A nanobody against bacterial redox-active disulfide protein 2

The target was redox-active disulfide protein 2, from bacteria: MDIKVLGMGCANCEKLERMVFNALAELNIDANVQKVQDIPEIMKYGVMSTPGLVINEKVVLSGRVPSKAELEKIILEHANQ

The starting binder was a nanobody: QVQLQESGGGLVQPGGSLRLSCAASGFVTGISYDSWVRQAPGEGREWVSSISEIDGRTFYAKSVKGRFTIARDNVKNTLYLLMDSLKSDDTAVYYCAKLVKGEYWGRISWGQGTQVTVSS

Folding the sequences together gives this model.
Amino acid sequence: MDIKVLGMGCANCEKLERMVFNALAELNIDANVQKVQDIPEIMKYGVMSTPGLVINEKVVLSGRVPSKAELEKIILEHANQ
Amino acid sequence: QVQLQESGGGLVQPGGSLRLSCAASGFVTGISYDSWVRQAPGEGREWVSSISEIDGRTFYAKSVKGRFTIARDNVKNTLYLLMDSLKSDDTAVYYCAKLVKGEYWGRISWGQGTQVTVSS
């Protein structure tokens, strides 16, 4: 499972990244996590806001920071891919 | 909130030229970057070029470097993409985008797109 956090170093971008690591640890899920700050790569996904969360090349949310419970649900839904 | 409107797309022969325009309206606060991104039929979005509004630096994808030129007219608040030596592989919908970097959030405004078709 590949996870990308899109954003150019905004405060909520950093927060979402930390929440992703914490959720993976709590769920005991192994995933590749990347922070994507490069404009060409961010633009590839067509998002309208950052932070963006991309799992297995699919944008699953953008422009908000989810609750812990919502983030864990999203991760679990994609865990076997 | 920024609104973007592209124009200048069309049908052109290989080796031909086009100039795309992207008129911007609305207010922005923060550091911004203007970009052209294209999407060919059945493919994902591909970044083409960017220009920084702070220092005017330009950046190009390898596939277009030397053939395309990004430019900005600050008086008209308009972004341009000058496309020369067009190839069939350049056929796509071309979007302009403006990324504004904020302290807590980033905002990306997208245009509706303009079709460029390179066909003999």
């Amino acid at each position: 499972m590949d996870i990308k956090v899109l954003g150019m170093g905004c405060a909520n971008c950093e927060k979402l990244e930390r929440m992703v690591f914490n959720a993976l640890a709590e769920l005991n899920i192994d995933a590749n996590v990347q922070k994507v700050q490069d404009i060409p790569e961010i633009m590839k996904y067509g998002v309208m806001s950052t932070p963006g969360l991309v799992i297995n090349e699919k944008v699953v949310l953008s422009g908000r920071v989810p609750s812990k419970a919502e983030l864990e649900k999203i991760i679990l839904e994609h865990a076997n891919q | 909130q920024v609104q973007l409107q592209e124009s200048g797309g069309g049908l052109v022969q290989p080796g031909g030229s086009l100039r795309l325009s992207c008129a911007a309206s609305g207010f922005v606060t923060g550091i911004s970057y203007d970009s052209w991104v294209r999407q060919a039929p059945g493919e994902g979005r591909e970044w083409v070029s960017s220009i920084s509004e702070i220092d005017g630096r330009t950046f190009y994808a390898k596939s277009v470097k030397g053939r395309f030129t990004i430019a900005r007219d600050n008086v008209k608040n308009t972004l341009y993409l000058l496309m020369d030596s067009l190839k069939s592989d350049d056929t796509a919908v071309y979007y302009c985008a403006k990324l504004v970097k904020g302290e807590y959030w980033g905002r990306i405004s997208w245009g509706q797109g303009t079709q460029v078709t390179v066909s003999s």

The site comprised three neighbouring patches on the target. One ran from Met8 to the helical Ala11 and Asn12. A second, largely hydrophobic, joined Ile39, Pro40 and Met43 on a helix to Val47 and Met48 in a loop. The third included the loop residues Thr50, Pro51, Gly63 and Arg64. The binder's CDR3 loop reached all three, supported by CDR1 and the framework.

Numbering ran sequentially along each chain rather than by an antibody scheme, and every mutation was in the binder. All structures and effects on binding came from computation, with nothing measured at the bench. Each design was built on, and compared with, the best so far, which we will call the incumbent.

1. The first design combined p.Ser35Ala in CDR1 with p.Tyr104Gln and p.Arg107Asn in CDR3. Ser35 had grazed the target's Ile39 and Met43, and Arg107 its Met48 and Ser49, while Tyr104 had rested on Ala11 and hydrogen-bonded to Asn12. Computed binding hardly moved, and the incumbent stayed. Gln104 kept the bonds, which used its backbone, but lost Ala11. Ala35 gained packing against the target's Met43 as the binder's Ile108 lost it, so gains and losses may have cancelled.

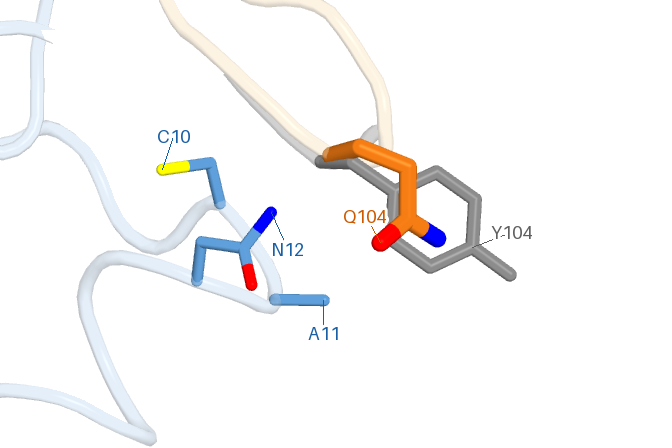
The p.Tyr104Gln mutation, with the old side chain gray, the new one orange, and target residues Cys10, Ala11 and Asn12 blue. These views use one predicted model apiece and draw its polar contacts as dashes; the text counts only contacts that most of the models share.

2. Next came p.Trp105His, in CDR3. The tryptophan had spread across the target's Asn12, Pro51, Gly63, Arg64 and Val65. This design underperformed in silico. Histidine only brushed Cys10, Thr50 and Pro51, and the binder's Tyr104 lost a hydrogen bond to Asn12. The smaller ring apparently gave up packing without supplying anything in exchange.

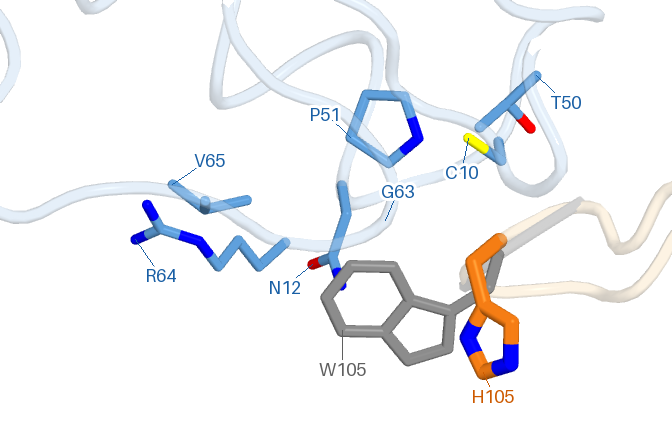
The p.Trp105His mutation among target residues including Asn12, Pro51 and Gly63.

3. The same tryptophan, with the same broad footprint, was replaced in p.Trp105Asn. Predicted affinity was about level, leaving the incumbent in place. Asn105 lay against the target's Thr50 and hydrogen-bonded to Asn12 and the backbones of Thr50 and Gly63, although the binder's Tyr104 again lost a bond. An amide can both donate and accept hydrogen bonds, which probably compensated for the missing ring.

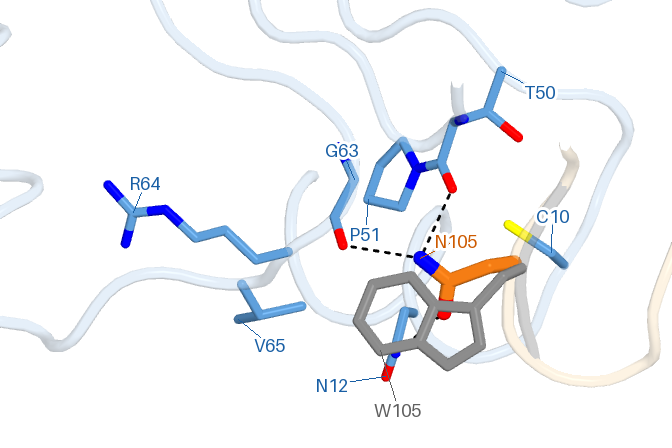
The p.Trp105Asn mutation near the target's Asn12, Thr50 and Gly63.

4. This design changed CDR3 with p.Leu99Met, p.Glu103Val and p.Ile108Asp. Leu99 had contacted the target's Met8 and Met43, Glu103 had paired its backbone with Ala11, and Ile108 had nestled against Met43, Val47 and Met48, with a backbone bond to the last. Computed binding went down sharply. No reliable bound arrangement emerged, so new contacts could not be read. A charge in the hydrophobic patch was a plausible cause, though it was not tested alone.

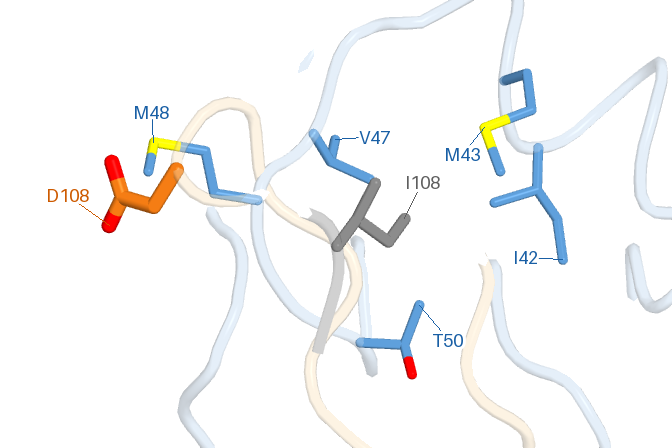
The p.Ile108Asp mutation, overlaid on the incumbent's pose, with the target's Met43, Val47 and Met48.

5. Another CDR3 set comprised p.Ala97Leu, p.Arg107Lys and p.Ile108Glu. Ala97 had sat against the target's Met43, Arg107 had skimmed Met48 and Ser49, and Ile108 had covered the hydrophobic patch. Predicted affinity was far lower, and the complex could not be modelled with confidence. Burying a carboxylate may have been costly, and the larger leucine may have crowded Met43.

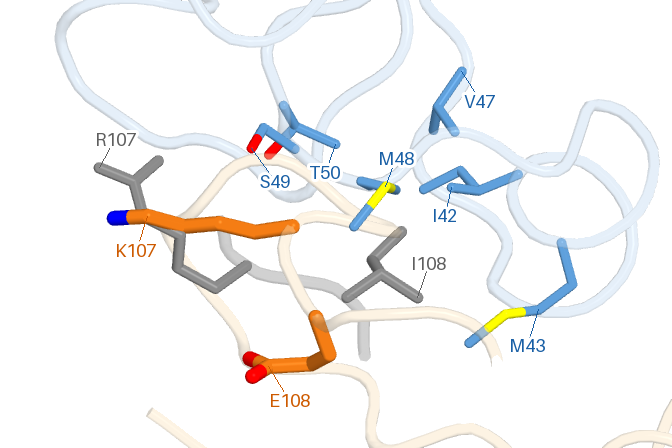
The p.Ile108Glu and p.Arg107Lys mutations, overlaid on the incumbent's pose, with the target's Met43, Met48 and Ser49.

6. On its own, p.Tyr104Asp removed the ring that had leaned on the target's Ala11. The design roughly matched the incumbent in silico and did not replace it. Asp104 lost that packing but kept its backbone hydrogen bonds to Asn12, suggesting that the main chain mattered more here than the side chain.

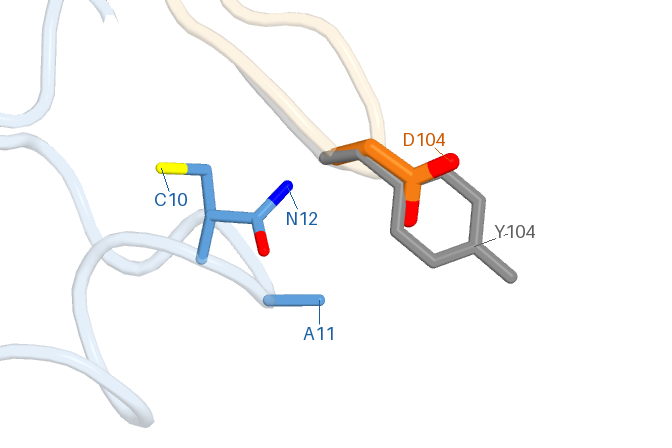
The p.Tyr104Asp mutation beside the target's Cys10, Ala11 and Asn12.

7. Then p.Ala97Leu was joined by p.Tyr104Ser and p.Ile108Val. Ala97 and Ile108 had shared the target's Met43, and Tyr104 had met Ala11 and Asn12. The design underperformed heavily in silico, with no dependable placement on the target. No charge had been added this time. Suspicion fell on Leu97, shared with design 5, but the shortened side chains could also have contributed.

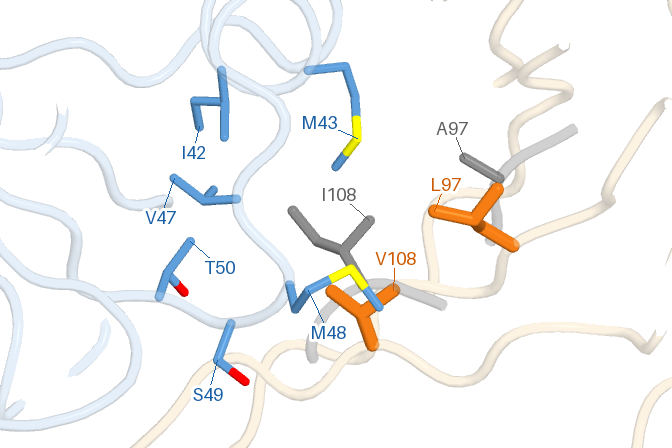
The p.Ile108Val and p.Ala97Leu mutations near the target's Met43, Val47 and Met48.

8. The mutation p.Gly106Asp added a side chain to a CDR3 residue that had held the target's Thr50 through backbone hydrogen bonds alone. Computed binding went up greatly, and this design became the incumbent. Asp106 kept those bonds, packed against Thr50, and added side-chain hydrogen bonds to Thr50 and the backbone of Met8. The short carboxylate seemed well placed to bridge two target loops.

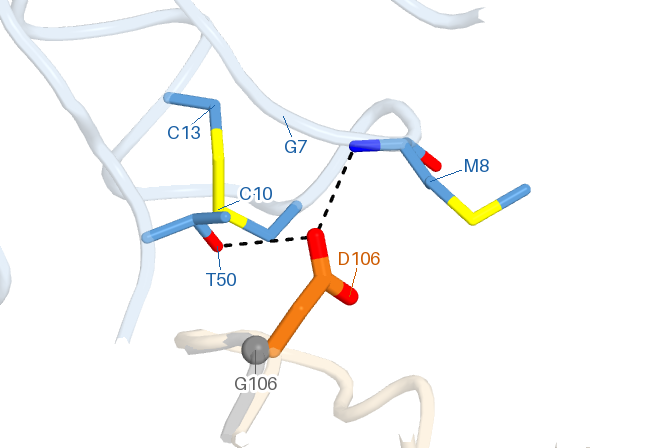
The p.Gly106Asp mutation among target residues including Met8, Cys10 and Thr50.

9. With Asp106 in place, CDR3 received p.Lys101Leu, p.Tyr104Asp and p.Trp105Gly. Lys101 had lain against the target's Met8, Tyr104 against Ala11, and Trp105 across Asn12, Pro51, Gly63 and Arg64. Predicted affinity was higher, and all three were carried forward. Leu101 still met Met8, Asp104 retained only a backbone bond to Asn12, and Gly105 scarcely reached the target. Leucine may have suited the nonpolar methionine better than lysine did, but the contacts, mostly losses, did not explain the gain.

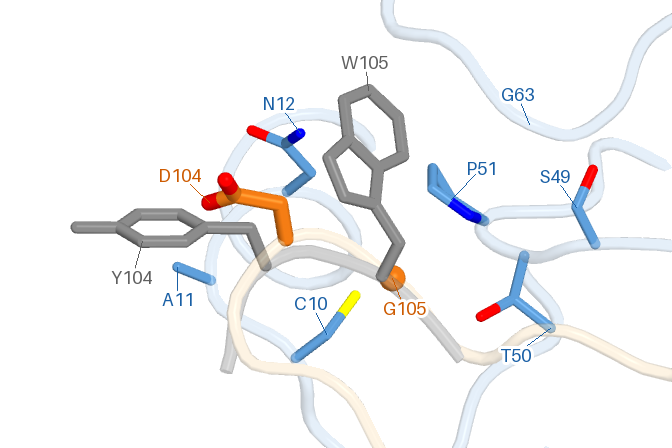
The p.Trp105Gly and p.Tyr104Asp mutations near the target's Ala11, Asn12 and Pro51.

10. We turn to p.Val100Ala, p.Glu103Asp and p.Gly105Phe, all in CDR3. Val100 had made no lasting contact, Glu103 had bonded to the backbone of the target's Ala11, and Gly105 had grazed Cys10 and Thr50. Computed binding went down steeply. Yet Asp103 kept its bond, Phe105 covered Asn12, Pro51 and Gly63, and the binder's Asp104 gained a backbone pairing with Asn12. Nothing in these contacts accounted for the drop.

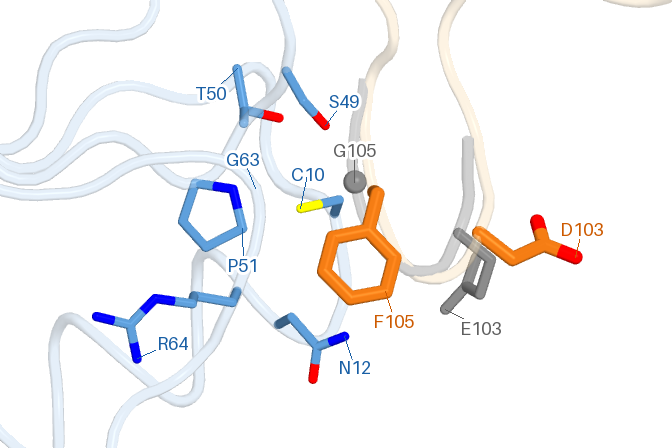
The p.Gly105Phe and p.Glu103Asp mutations with the target's Asn12, Pro51 and Gly63.

11. The next design carried p.Leu101Tyr, p.Glu103Leu and p.Asp104Trp, at residues that had engaged the target's Met8, Ala11 and Asn12, respectively. It underperformed the incumbent in silico. Those contacts all survived, and Trp104 added packing against Ala11, so the cause was unclear. Trading two acids for bulky hydrophobic groups may have altered the loop's preferred shape.

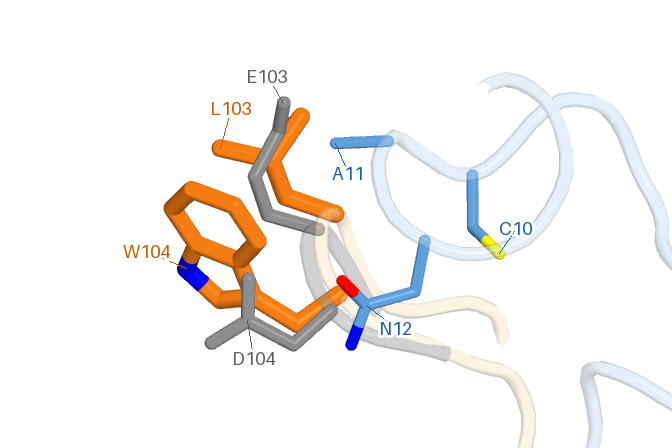
The p.Asp104Trp and p.Glu103Leu mutations beside the target's Cys10, Ala11 and Asn12.

12. Here p.Gly102Asp, also in CDR3, accompanied p.Glu103Asp and p.Gly105Phe. Both glycines had lightly touched the target's Cys10, and Glu103 had paired with Ala11. Predicted affinity was much lower. Positions 102 and 103 kept their contacts, while Phe105 reached the target's Asn12, Pro51, Gly63 and Arg64. The parallel with design 10 implicated Asp103, Phe105 or their combination, without separating them.

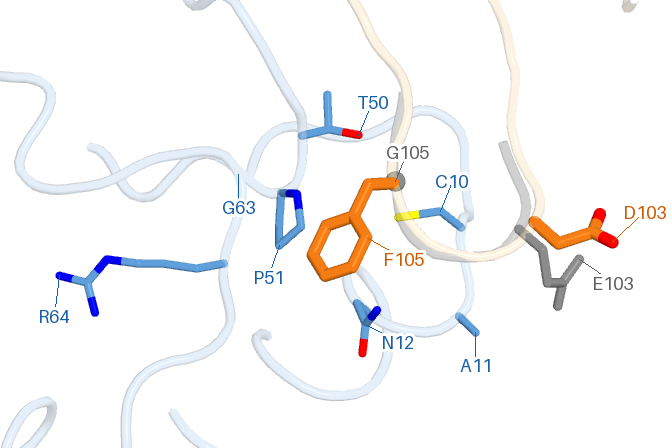
The p.Gly105Phe and p.Glu103Asp mutations near the target's Ala11, Asn12, Pro51 and Arg64.

13. The same positions took p.Gly102Phe, p.Glu103Met and p.Gly105Lys, replacing the glycines beside the target's Cys10 and the glutamate bonded to Ala11. Computed binding went down. Lys105 hydrogen-bonded to the backbone of the target's Gly63, and the binder's Asp104 and Asp106 gained backbone bonds to Asn12 and Ser49. These additions left the decline unexplained.

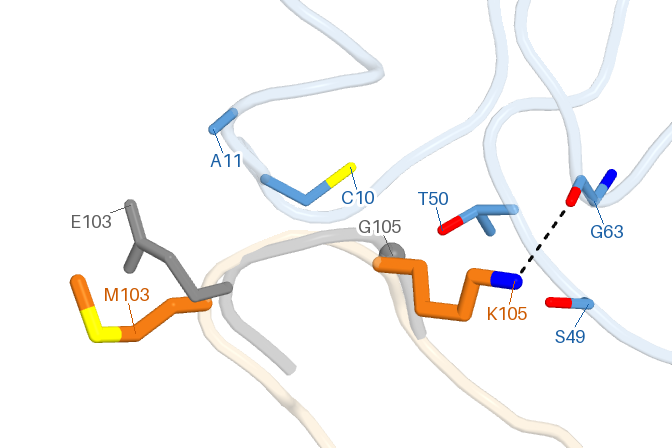
The p.Glu103Met and p.Gly105Lys mutations with the target's Ala11, Thr50 and Gly63.

14. Next were p.Leu101Met, p.Asp104Ile and p.Arg107Leu. The old residues had, in turn, packed against the target's Met8, bonded to Asn12, and skimmed Met48 and Ser49. Predicted affinity was essentially unchanged, so the incumbent remained. Met101 still met Met8, Ile104 paired its backbone with Asn12, and Leu107 stayed peripheral. Each replacement apparently did much the same job as its predecessor.

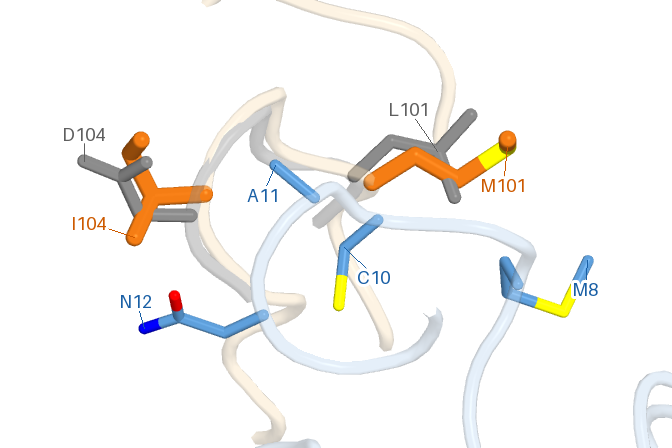
The p.Asp104Ile and p.Leu101Met mutations near the target's Met8, Ala11 and Asn12.

15. A CDR2 mutation, p.Ser52Arg, came with p.Asp104Tyr and p.Gly105Asn. Ser52 had lacked a stable partner, Asp104 had bonded to the target's Asn12, and Gly105 had brushed Cys10 and Thr50. This design outperformed the incumbent in silico and took its place. Tyr104 recovered its packing against Ala11 and backbone pairing with Asn12. Asn105 formed the network seen in design 3, with Asn12, Thr50 and Gly63, and the binder's Asp106 gained a backbone bond to Ser49. Arg52 found no steady contact, making the CDR3 pair the likelier source of the gain, though no mutation was isolated.

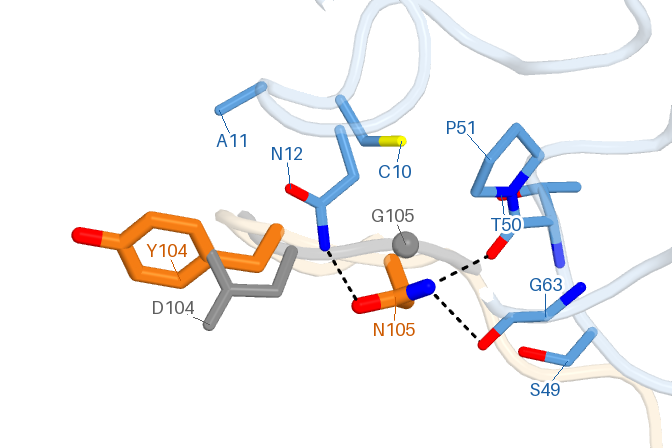
The p.Asp104Tyr and p.Gly105Asn mutations with the target's Ala11, Asn12, Thr50 and Gly63.

16. Back in CDR1, p.Ser35Met lengthened a residue that had only just reached the target's Ile39 and Met43. Computed binding held steady, and serine was retained. Met35 packed against both, but the binder's Leu99 lost its hold on Met8 and Met43. One hydrophobic contact seemed to come at the expense of another.

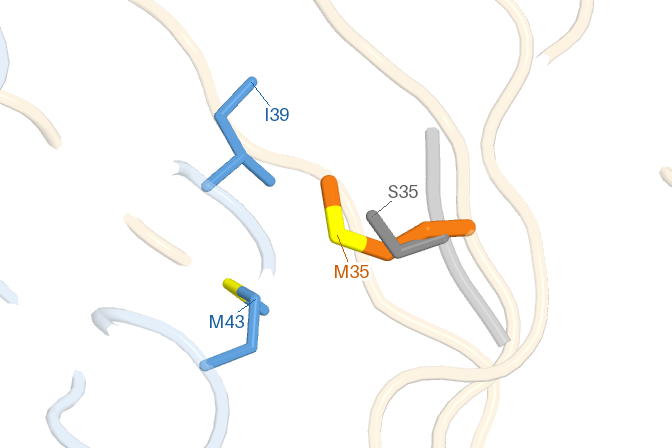
The p.Ser35Met mutation beside the target's Ile39 and Met43.

17. Valines entered CDR3 through p.Glu103Val, p.Asn105Val and p.Ile108Val. Glu103 had paired with the target's Ala11, Asn105 had bonded to Asn12, Thr50 and Gly63, and Ile108 had covered Met43, Val47 and Met48. Predicted affinity was lower. Val103 kept its backbone bond, but Val105 retained only packing against Thr50, and Val108 no longer reached Val47. The binder's Leu99 also lost Ile39, and Asp106 its bond to Ser49. Lost hydrogen bonds and thinner packing probably shared the cost.

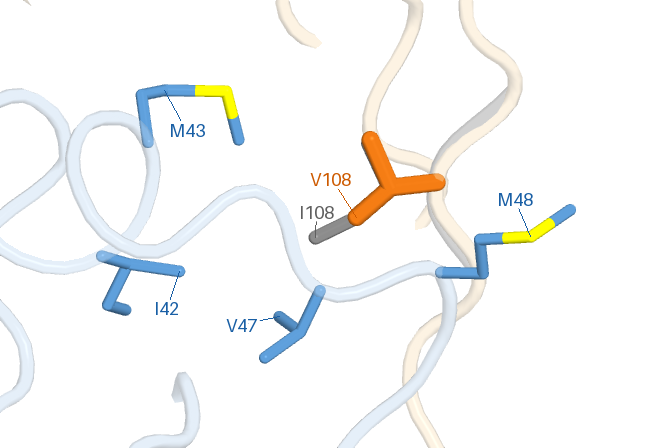
The p.Ile108Val mutation with the target's Ile42, Met43, Val47 and Met48.

The best overall was design 15, which far outperformed the start in silico and had a confidently modelled interface. It differed from the start by p.Ser52Arg, p.Lys101Leu, p.Trp105Asn and p.Gly106Asp.

Its sequence was: QVQLQESGGGLVQPGGSLRLSCAASGFVTGISYDSWVRQAPGEGREWVSSIREIDGRTFYAKSVKGRFTIARDNVKNTLYLLMDSLKSDDTAVYYCAKLVLGEYNDRISWGQGTQVTVSS

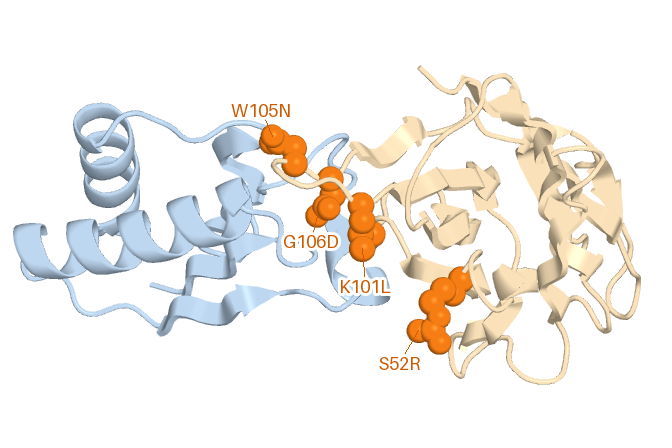
The whole final complex, with the target pale blue, the binder pale orange, and side chains that differ from the start as orange spheres.

So what did this target want from a binder? Most clearly, the predictions favored aspartate at 106, bridging the target's Met8 backbone and Thr50. Beside it, they favored a hydrogen-bonding asparagine at 105, although tryptophan did about as well in the starting design and glycine was tolerated in combination. Around the target's Met8, Met43 and Val47, they favored nonpolar side chains: Leu99, Leu101 and Ile108, supported by the unvaried Tyr33, Val37, Trp47 and Trp110. Binder positions 103 and 104 supplied backbone bonds to Ala11 and Asn12, and 104 accepted quite different side chains, as did the peripheral 107.

The predictions disfavored histidine at 105. They also disfavored combinations containing an acid or valine at 108, leucine at 97, or Asp103 with Phe105. Every design that replaced Glu103 fell behind, though always with other mutations present. Added contacts alone did not reliably raise predicted affinity; the best design kept the hydrophobic patch covered and placed short polar side chains around the target's Thr50.